Designing a minibinder for a mixed polar and nonpolar site on TonB

A surface that mixes exposed hydrocarbon, arginines and free backbone groups poses a problem of compensation: covering its nonpolar parts also strips water from polar groups, which then need new partners. The site studied here, on the energy transducer TonB from Rhodanobacteraceae, was such a surface.

The target sequence, possibly a single domain of the protein: MSVAATPTPPAPPAAPVDIAPSQDISYNNRQPPRYPISAVRQHQQGTVYLLVLVSPDGSVQDVKVDQSSGYRDLDRAAIEAARKWKFNPGSQDGKPVGGWVKVPVQFKLSDLGF

The starting minibinder, 92 residues long: SGIFRKILRLFLNLLIFLANGRDPEDFRREMEEVYREVQRNSGDPRALEFFRQIVEHFYILLDSPDGRVDDELEDRMQDLLDELLRAAREEQ

In silico complex, binder last:
Amino acid sequence: MSVAATPTPPAPPAAPVDIAPSQDISYNNRQPPRYPISAVRQHQQGTVYLLVLVSPDGSVQDVKVDQSSGYRDLDRAAIEAARKWKFNPGSQDGKPVGGWVKVPVQFKLSDLGF
Amino acid sequence: SGIFRKILRLFLNLLIFLANGRDPEDFRREMEEVYREVQRNSGDPRALEFFRQIVEHFYILLDSPDGRVDDELEDRMQDLLDELLRAAREEQ
Repeated sequence: MSVAATPTPPAPPAAPVDIAPSQDISYNNRQPPRYPISAVRQHQQGTVYLLVLVSPDGSVQDVKVDQSSGYRDLDRAAIEAARKWKFNPGSQDGKPVGGWVKVPVQFKLSDLGF
Repeated sequence: SGIFRKILRLFLNLLIFLANGRDPEDFRREMEEVYREVQRNSGDPRALEFFRQIVEHFYILLDSPDGRVDDELEDRMQDLLDELLRAAREEQ
């Protein structure tokens, strides 16, 4: 379902693409976000939802916070991680297209080894 | 499991549980236990260096008037966390 990956509702504004842009999960998991020390010390956890604008060549053009984790340090760490990540452009009529990709970035202290 | 995982757990305990009013003697005992493991696992010199840094941070935090961490110490602790996570991943 191509709609699940789009940053905007399927209402009239955008023509559907054959393949929506997506993140390279395998690559990105090897580049995890940096868990800020200040957040660890304050027991801060949560999920940042980012909107990442992907160019037709797969590069990251822009990163915005769609839904904050509630913690500025976690939001900033998520943005920094996303700028290093790899994305696959979408496709329309056999040609690459860019677009927005919604990316959840989860910070759990248990993932550090607690 | 591996030695870097044990050192990482020690450091995470420093960051969280000491700040929550835990008895420093409990942490000192944990440091002693981990030190014995580091001595038994002498193959990678990074283990002793990571452990030494944790001990240094522990005593700095104990001497801090309000438990404050300045930017320089925070940066060093951040680097140590990042390095420990990498080393623990490499052990797998």

All structures and outcomes below were computed with a structural model, and though plausible, they have not been checked by experiment.

At the start, Leu12, Leu15 and Ile16 on binder helix 1 covered a patch formed by the target's Ile37, Val40, Arg41, His43, Leu112 and Phe114. On binder helix 4, Glu74, Met77, Gln78 and Leu81 surrounded target Ile37, Asp79 and Asp82 paired with target Arg34, and Leu85 met target Leu112. Each step mutated the best design so far and was compared with it.

1. L18Y/D23E gave a predicted gain. Neither binder position, 18 in helix 1 or 23 in a loop, held a lasting contact with the target before or after, although binder Val69 now rested against target Arg41. The benefit was presumably indirect and could not be assigned to either mutation. Both were carried forward.

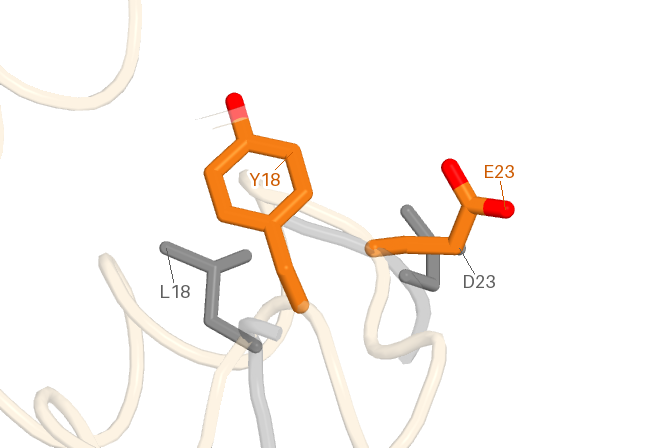
L18Y/D23E, with no target residue near enough to draw; close-ups show old side chains in gray, new ones in orange and target residues in blue. The close-ups each come from a single predicted structure, whose polar contacts are dashed; some don't hold up in repeat predictions, and the text doesn't count them.

2. V69Q/M77I came out far behind in the prediction. In the binder loop, Gln69 gave up valine's contact with target Arg41, and the backbone of nearby Gly67 lost its hydrogen bond to that arginine. Binder Ile77 still touched target Ile37, so the disturbed loop may have been the greater cost.

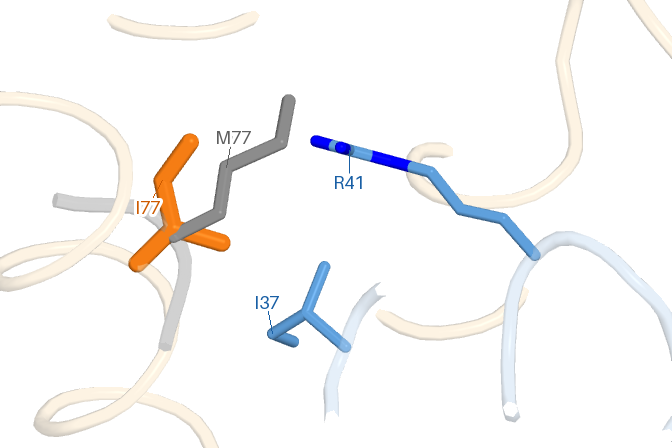
M77I with target Ile37 and Arg41.

3. With L15H/L85M, the modelled interaction got much weaker. Binder Leu15 had lain across target Ile37, Val40 and Arg41. Histidine hydrogen-bonded to the arginine but left the valine, and the binder loop again let go of target Arg41. Since binder Met85 kept the contact with target Leu112, a polar ring in a nonpolar spot seemed the likelier cause.

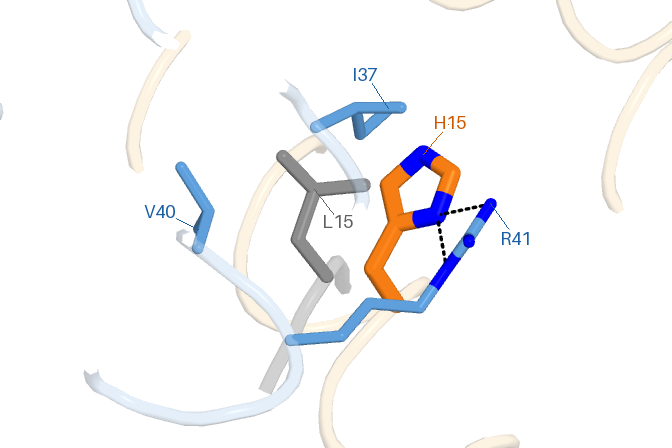
L15H with target Ile37, Val40 and Arg41.

4. L12F/D82Y was predicted to impair binding. Binder Leu12 had lain along target Leu112, Gly113 and Phe114, whereas phenylalanine met Val40 and Phe114, and neighbouring binder Ile16 lost its contacts. On helix 4, Tyr82 traded a salt bridge with target Arg34 for a hydrogen bond to the backbone of target Tyr35. Either the shifted packing or the lost charge could have been responsible.

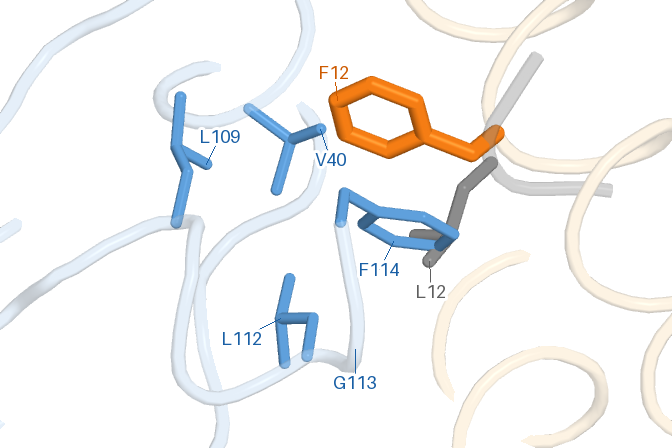
L12F with target Val40, Leu109, Leu112, Gly113 and Phe114.

5. L12P/E74I produced a large predicted loss, and the binder could no longer be placed reliably on the target. Proline lacks the amide hydrogen that a helix uses and may have distorted helix 1, while isoleucine removed a carboxylate beside target Ile37.

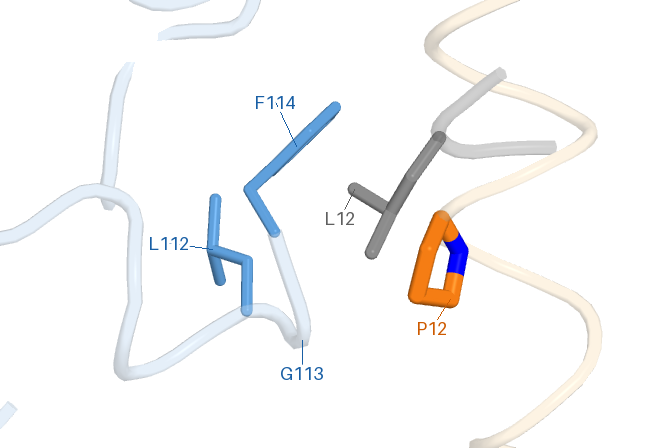
L12P with target Leu112, Gly113 and Phe114.

6. R5V/L81I made the design far less likely to bind, by the model, and left its position on the target uncertain. Binder Arg5 had made no stable contact, while Leu81 had leaned on target Ile37. Both replacements branch at the beta carbon, which helices tend to disfavor, but there were no reliable contacts against which to test that explanation.

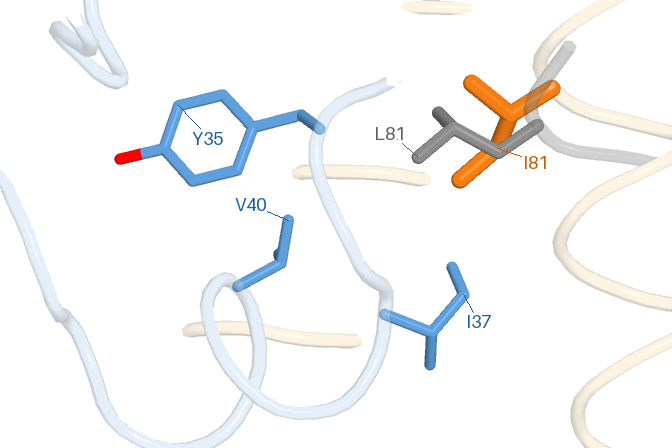
L81I with target Tyr35, Ile37 and Val40.

7. L12Y/V69D fell far behind in the prediction. Binder Tyr12 reached target Val40 as well as Leu112 and Phe114, but binder Ile16 came away from that phenylalanine. In the loop, Asp69 did not pair with target Arg41 despite its opposite charge, and the hydrogen bond from Gly67 disappeared. As in step 2, a polar residue at position 69 failed to keep valine's contact.

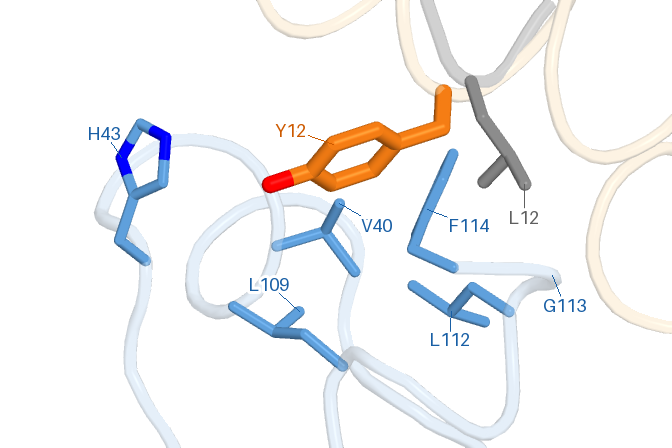
L12Y with target residues including Val40, Leu112 and Phe114.

8. L12V/A19P left predicted binding essentially unchanged. The smaller binder Val12 still reached target Leu112 and Phe114, losing only Gly113. Binder position 19 merely grazed target Arg41, whether as alanine or proline. A compact aliphatic group therefore seemed sufficient at position 12, but the mutations were not kept.

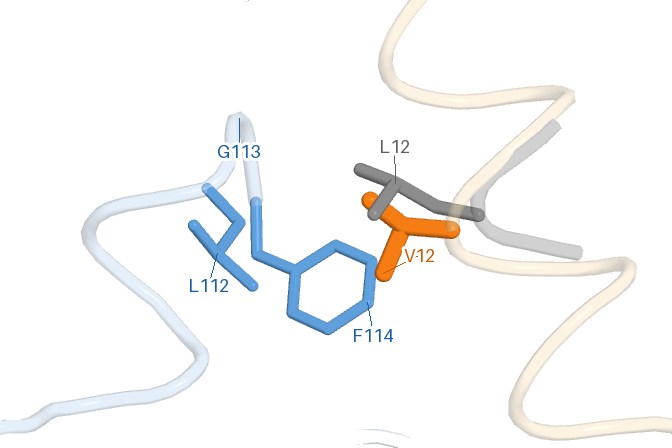
L12V with target Leu112, Gly113 and Phe114.

9. I16R/R89K brought a predicted loss. Binder Arg16 kept isoleucine's contacts with target His43 and Phe114 and added a hydrogen bond to the histidine. On helix 4, Lys89 lost a glancing contact with target Pro32, and Gln78 left target Pro36. The new bond may not have repaid the cost of partly burying a charge.

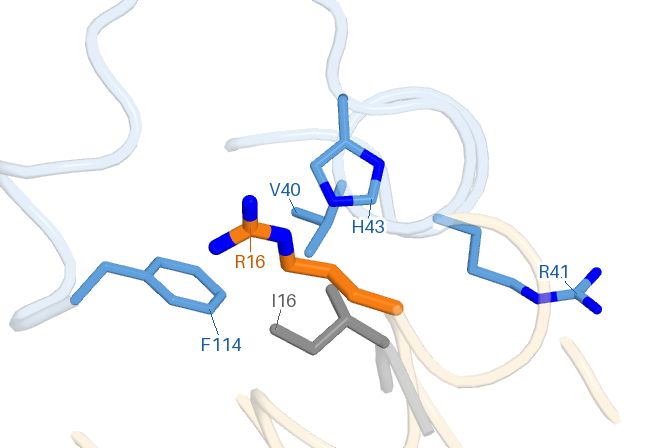
I16R with target Val40, Arg41, His43 and Phe114.

10. After Q78E/D82Q, the modelled interaction was much weaker. The salt bridge to target Arg34 moved from binder position 82 to 78. Glutamate, however, cannot donate a hydrogen bond as glutamine does, and the bond to the backbone of target Tyr35 vanished. Binder Leu81 also left target Ile37, suggesting that the relocated charge seated helix 4 less well.

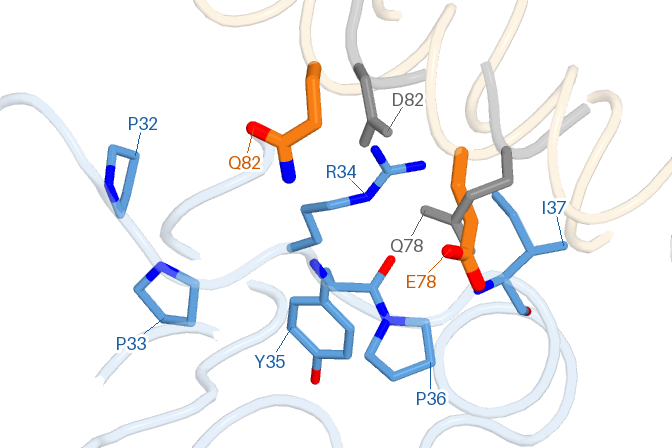
Q78E/D82Q with the target segment from Pro32 to Ile37.

11. L12Y/L15F came out behind in the prediction. Binder Phe15 covered the same target residues as leucine but lost the backbone hydrogen bond to Arg41. Binder Tyr12 shifted from target Leu112 and Gly113 toward Val40 and Leu109, and binder Ile16 parted from target His43. The rings may have been too bulky for helix 1 to sit as before.

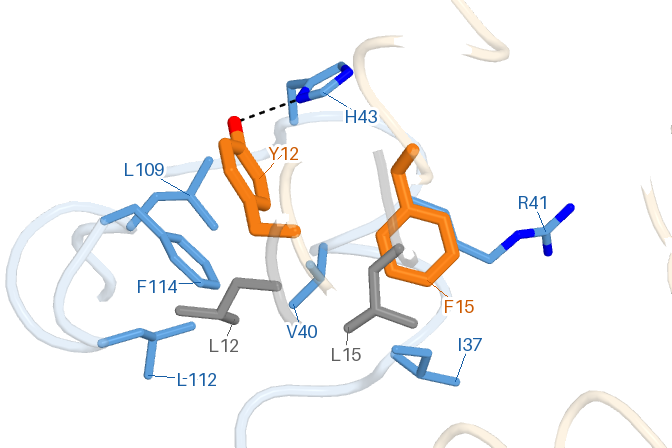
L12Y/L15F with target residues including Ile37, Val40, Arg41, Leu109 and Phe114.

12. M77L/Q78W was predicted to impair binding severely. Binder Leu77 stayed against target Ile37, but Trp78 made none of glutamine's hydrogen bonds to the target backbone. Binder Asp79 and Asp82 lost their salt bridges to target Arg34, and Leu81 lost target Ile37. The large indole probably displaced this stretch of helix 4.

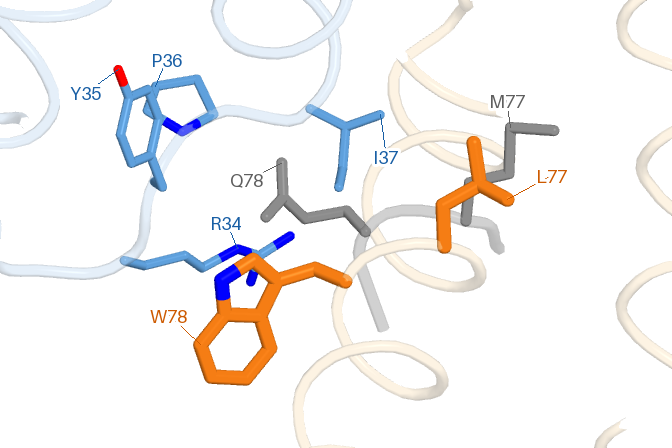
M77L/Q78W with target Arg34, Tyr35, Pro36 and Ile37.

13. E74F/L85Y led to a large predicted loss, with no dependable arrangement of the complex. Binder Glu74 and Leu85 had touched target Ile37 and Leu112, respectively. Aromatic rings at these well-separated points on helix 4 may have crowded the interface, though their effects could not be told apart.

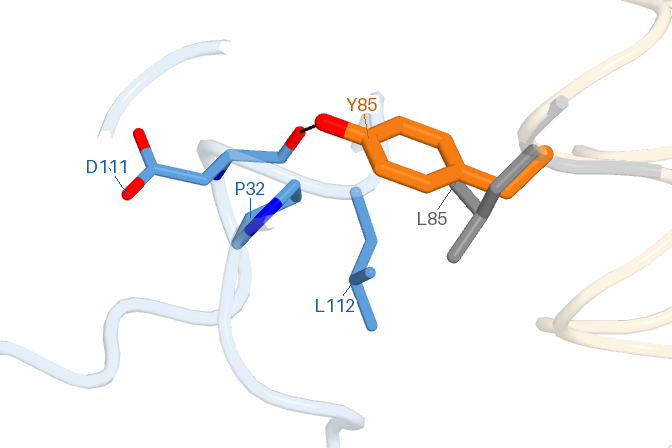
L85Y with target Pro32, Asp111 and Leu112.

14. With A19Q/Q78T, the modelled interaction got stronger. Where alanine had hardly reached the target, binder Gln19 hydrogen-bonded to target His43 and the backbone of Arg41. The shorter binder Thr78 gave up the bond to target Tyr35 but kept the one to the Ile37 backbone. Binder Glu74 now bonded to the backbone of target Ile37 and Ser38, and the backbone of binder Leu61 engaged target Arg41. These additions apparently outweighed the loss of the binder's Val69 contact and Asp82 salt bridge. Neither mutation was tested alone, and both were carried forward.

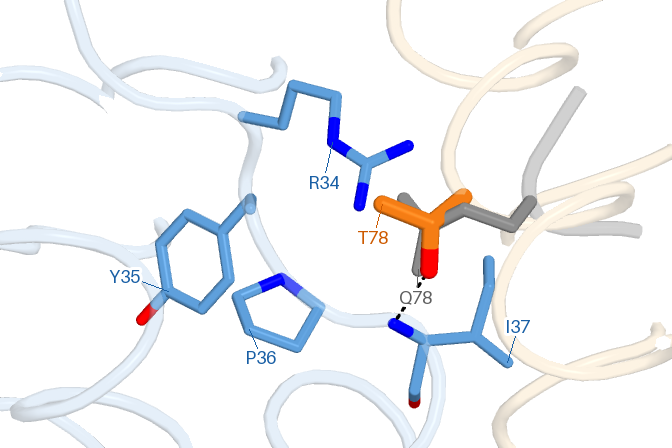
Q78T with target Arg34, Tyr35, Pro36 and Ile37.

15. L12M/L15Q came out far behind the new best design so far in the prediction. Binder Met12 preserved the contacts with target Leu112 and Phe114. Binder Gln15 hydrogen-bonded to target Arg41 but no longer lay against it or Val40. Like histidine in step 3, it suggested that a polar bond was a poor substitute for leucine's nonpolar cover.

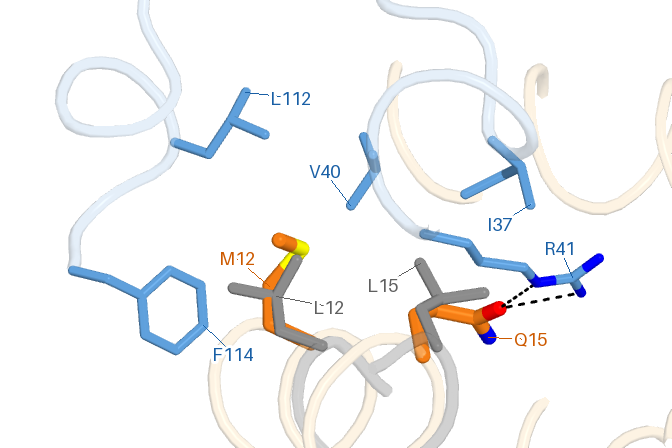
L12M/L15Q with target Ile37, Val40, Arg41, Leu112 and Phe114.

16. L15F/R89Q was much less likely to bind, by the model. Binder Phe15 lost target Val40 and, as in step 11, its backbone hydrogen bond to target Arg41. The shorter binder Gln89 dropped the bond that arginine had by then formed with the backbone of target Asp111. Both changes plausibly contributed.

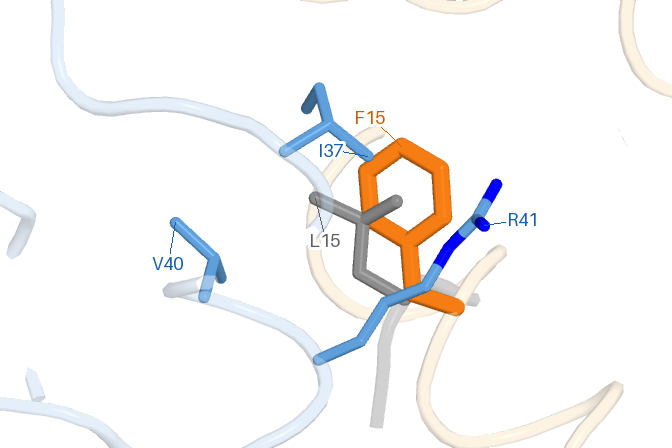
L15F with target Ile37, Val40 and Arg41.

17. E74L/D82S gave a large predicted loss, and the model found no trustworthy placement for the binder. The carboxylate of binder Glu74 had hydrogen-bonded to target Ile37 and Ser38 at the start of a helix, where backbone amides lack partners. Leucine could not fill that role, and serine at 82 removed a negative charge near target Arg34. Either could account for the result.

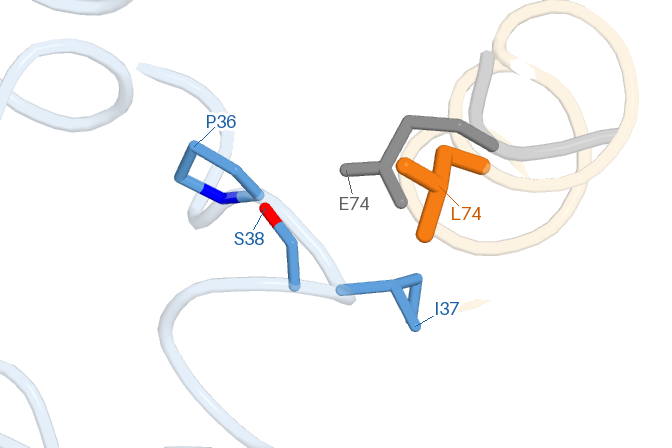
E74L laid onto the earlier design's pose, with target Pro36, Ile37 and Ser38.

The best design overall came from step 14 and carried L18Y/A19Q/D23E/Q78T. It was predicted to bind better than the starting design, and its interface was modelled with confidence.

Its sequence: SGIFRKILRLFLNLLIFYQNGREPEDFRREMEEVYREVQRNSGDPRALEFFRQIVEHFYILLDSPDGRVDDELEDRMTDLLDELLRAAREEQ

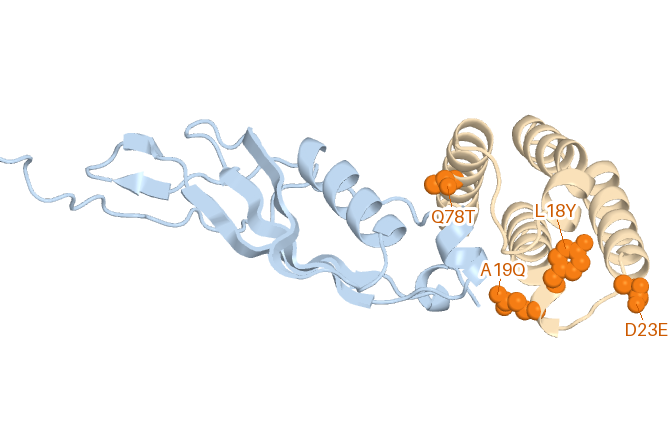
The whole final complex, with the target in pale blue, the binder in pale orange and side chains that differ from the start as orange spheres.

Because mutations came in pairs, the preferences of single positions remain inferences. On binder helix 1, the predictions favored aliphatic side chains of modest size: leucine at 15 over target Ile37, Val40 and Arg41, leucine or valine at 12 against target Leu112 and Phe114, and isoleucine at 16 beside target His43 and Phe114. On helix 4, Met77 and Leu81 against target Ile37, and Leu85 against target Leu112, completed the nonpolar cover.

Around that cover, the predictions favored polar groups able to reach the target backbone, namely the binder's Gln19, Glu74, Thr78 and Arg89, together with aspartates near target Arg34. They disfavored designs with aromatic rings at the packed positions, polar residues at 15 or 69, arginine at 16, or nonpolar replacements for Glu74. An added salt bridge was no assurance of a predicted gain: the one between binder Glu74 and target Arg41 appeared only in designs that lost other contacts and came out behind.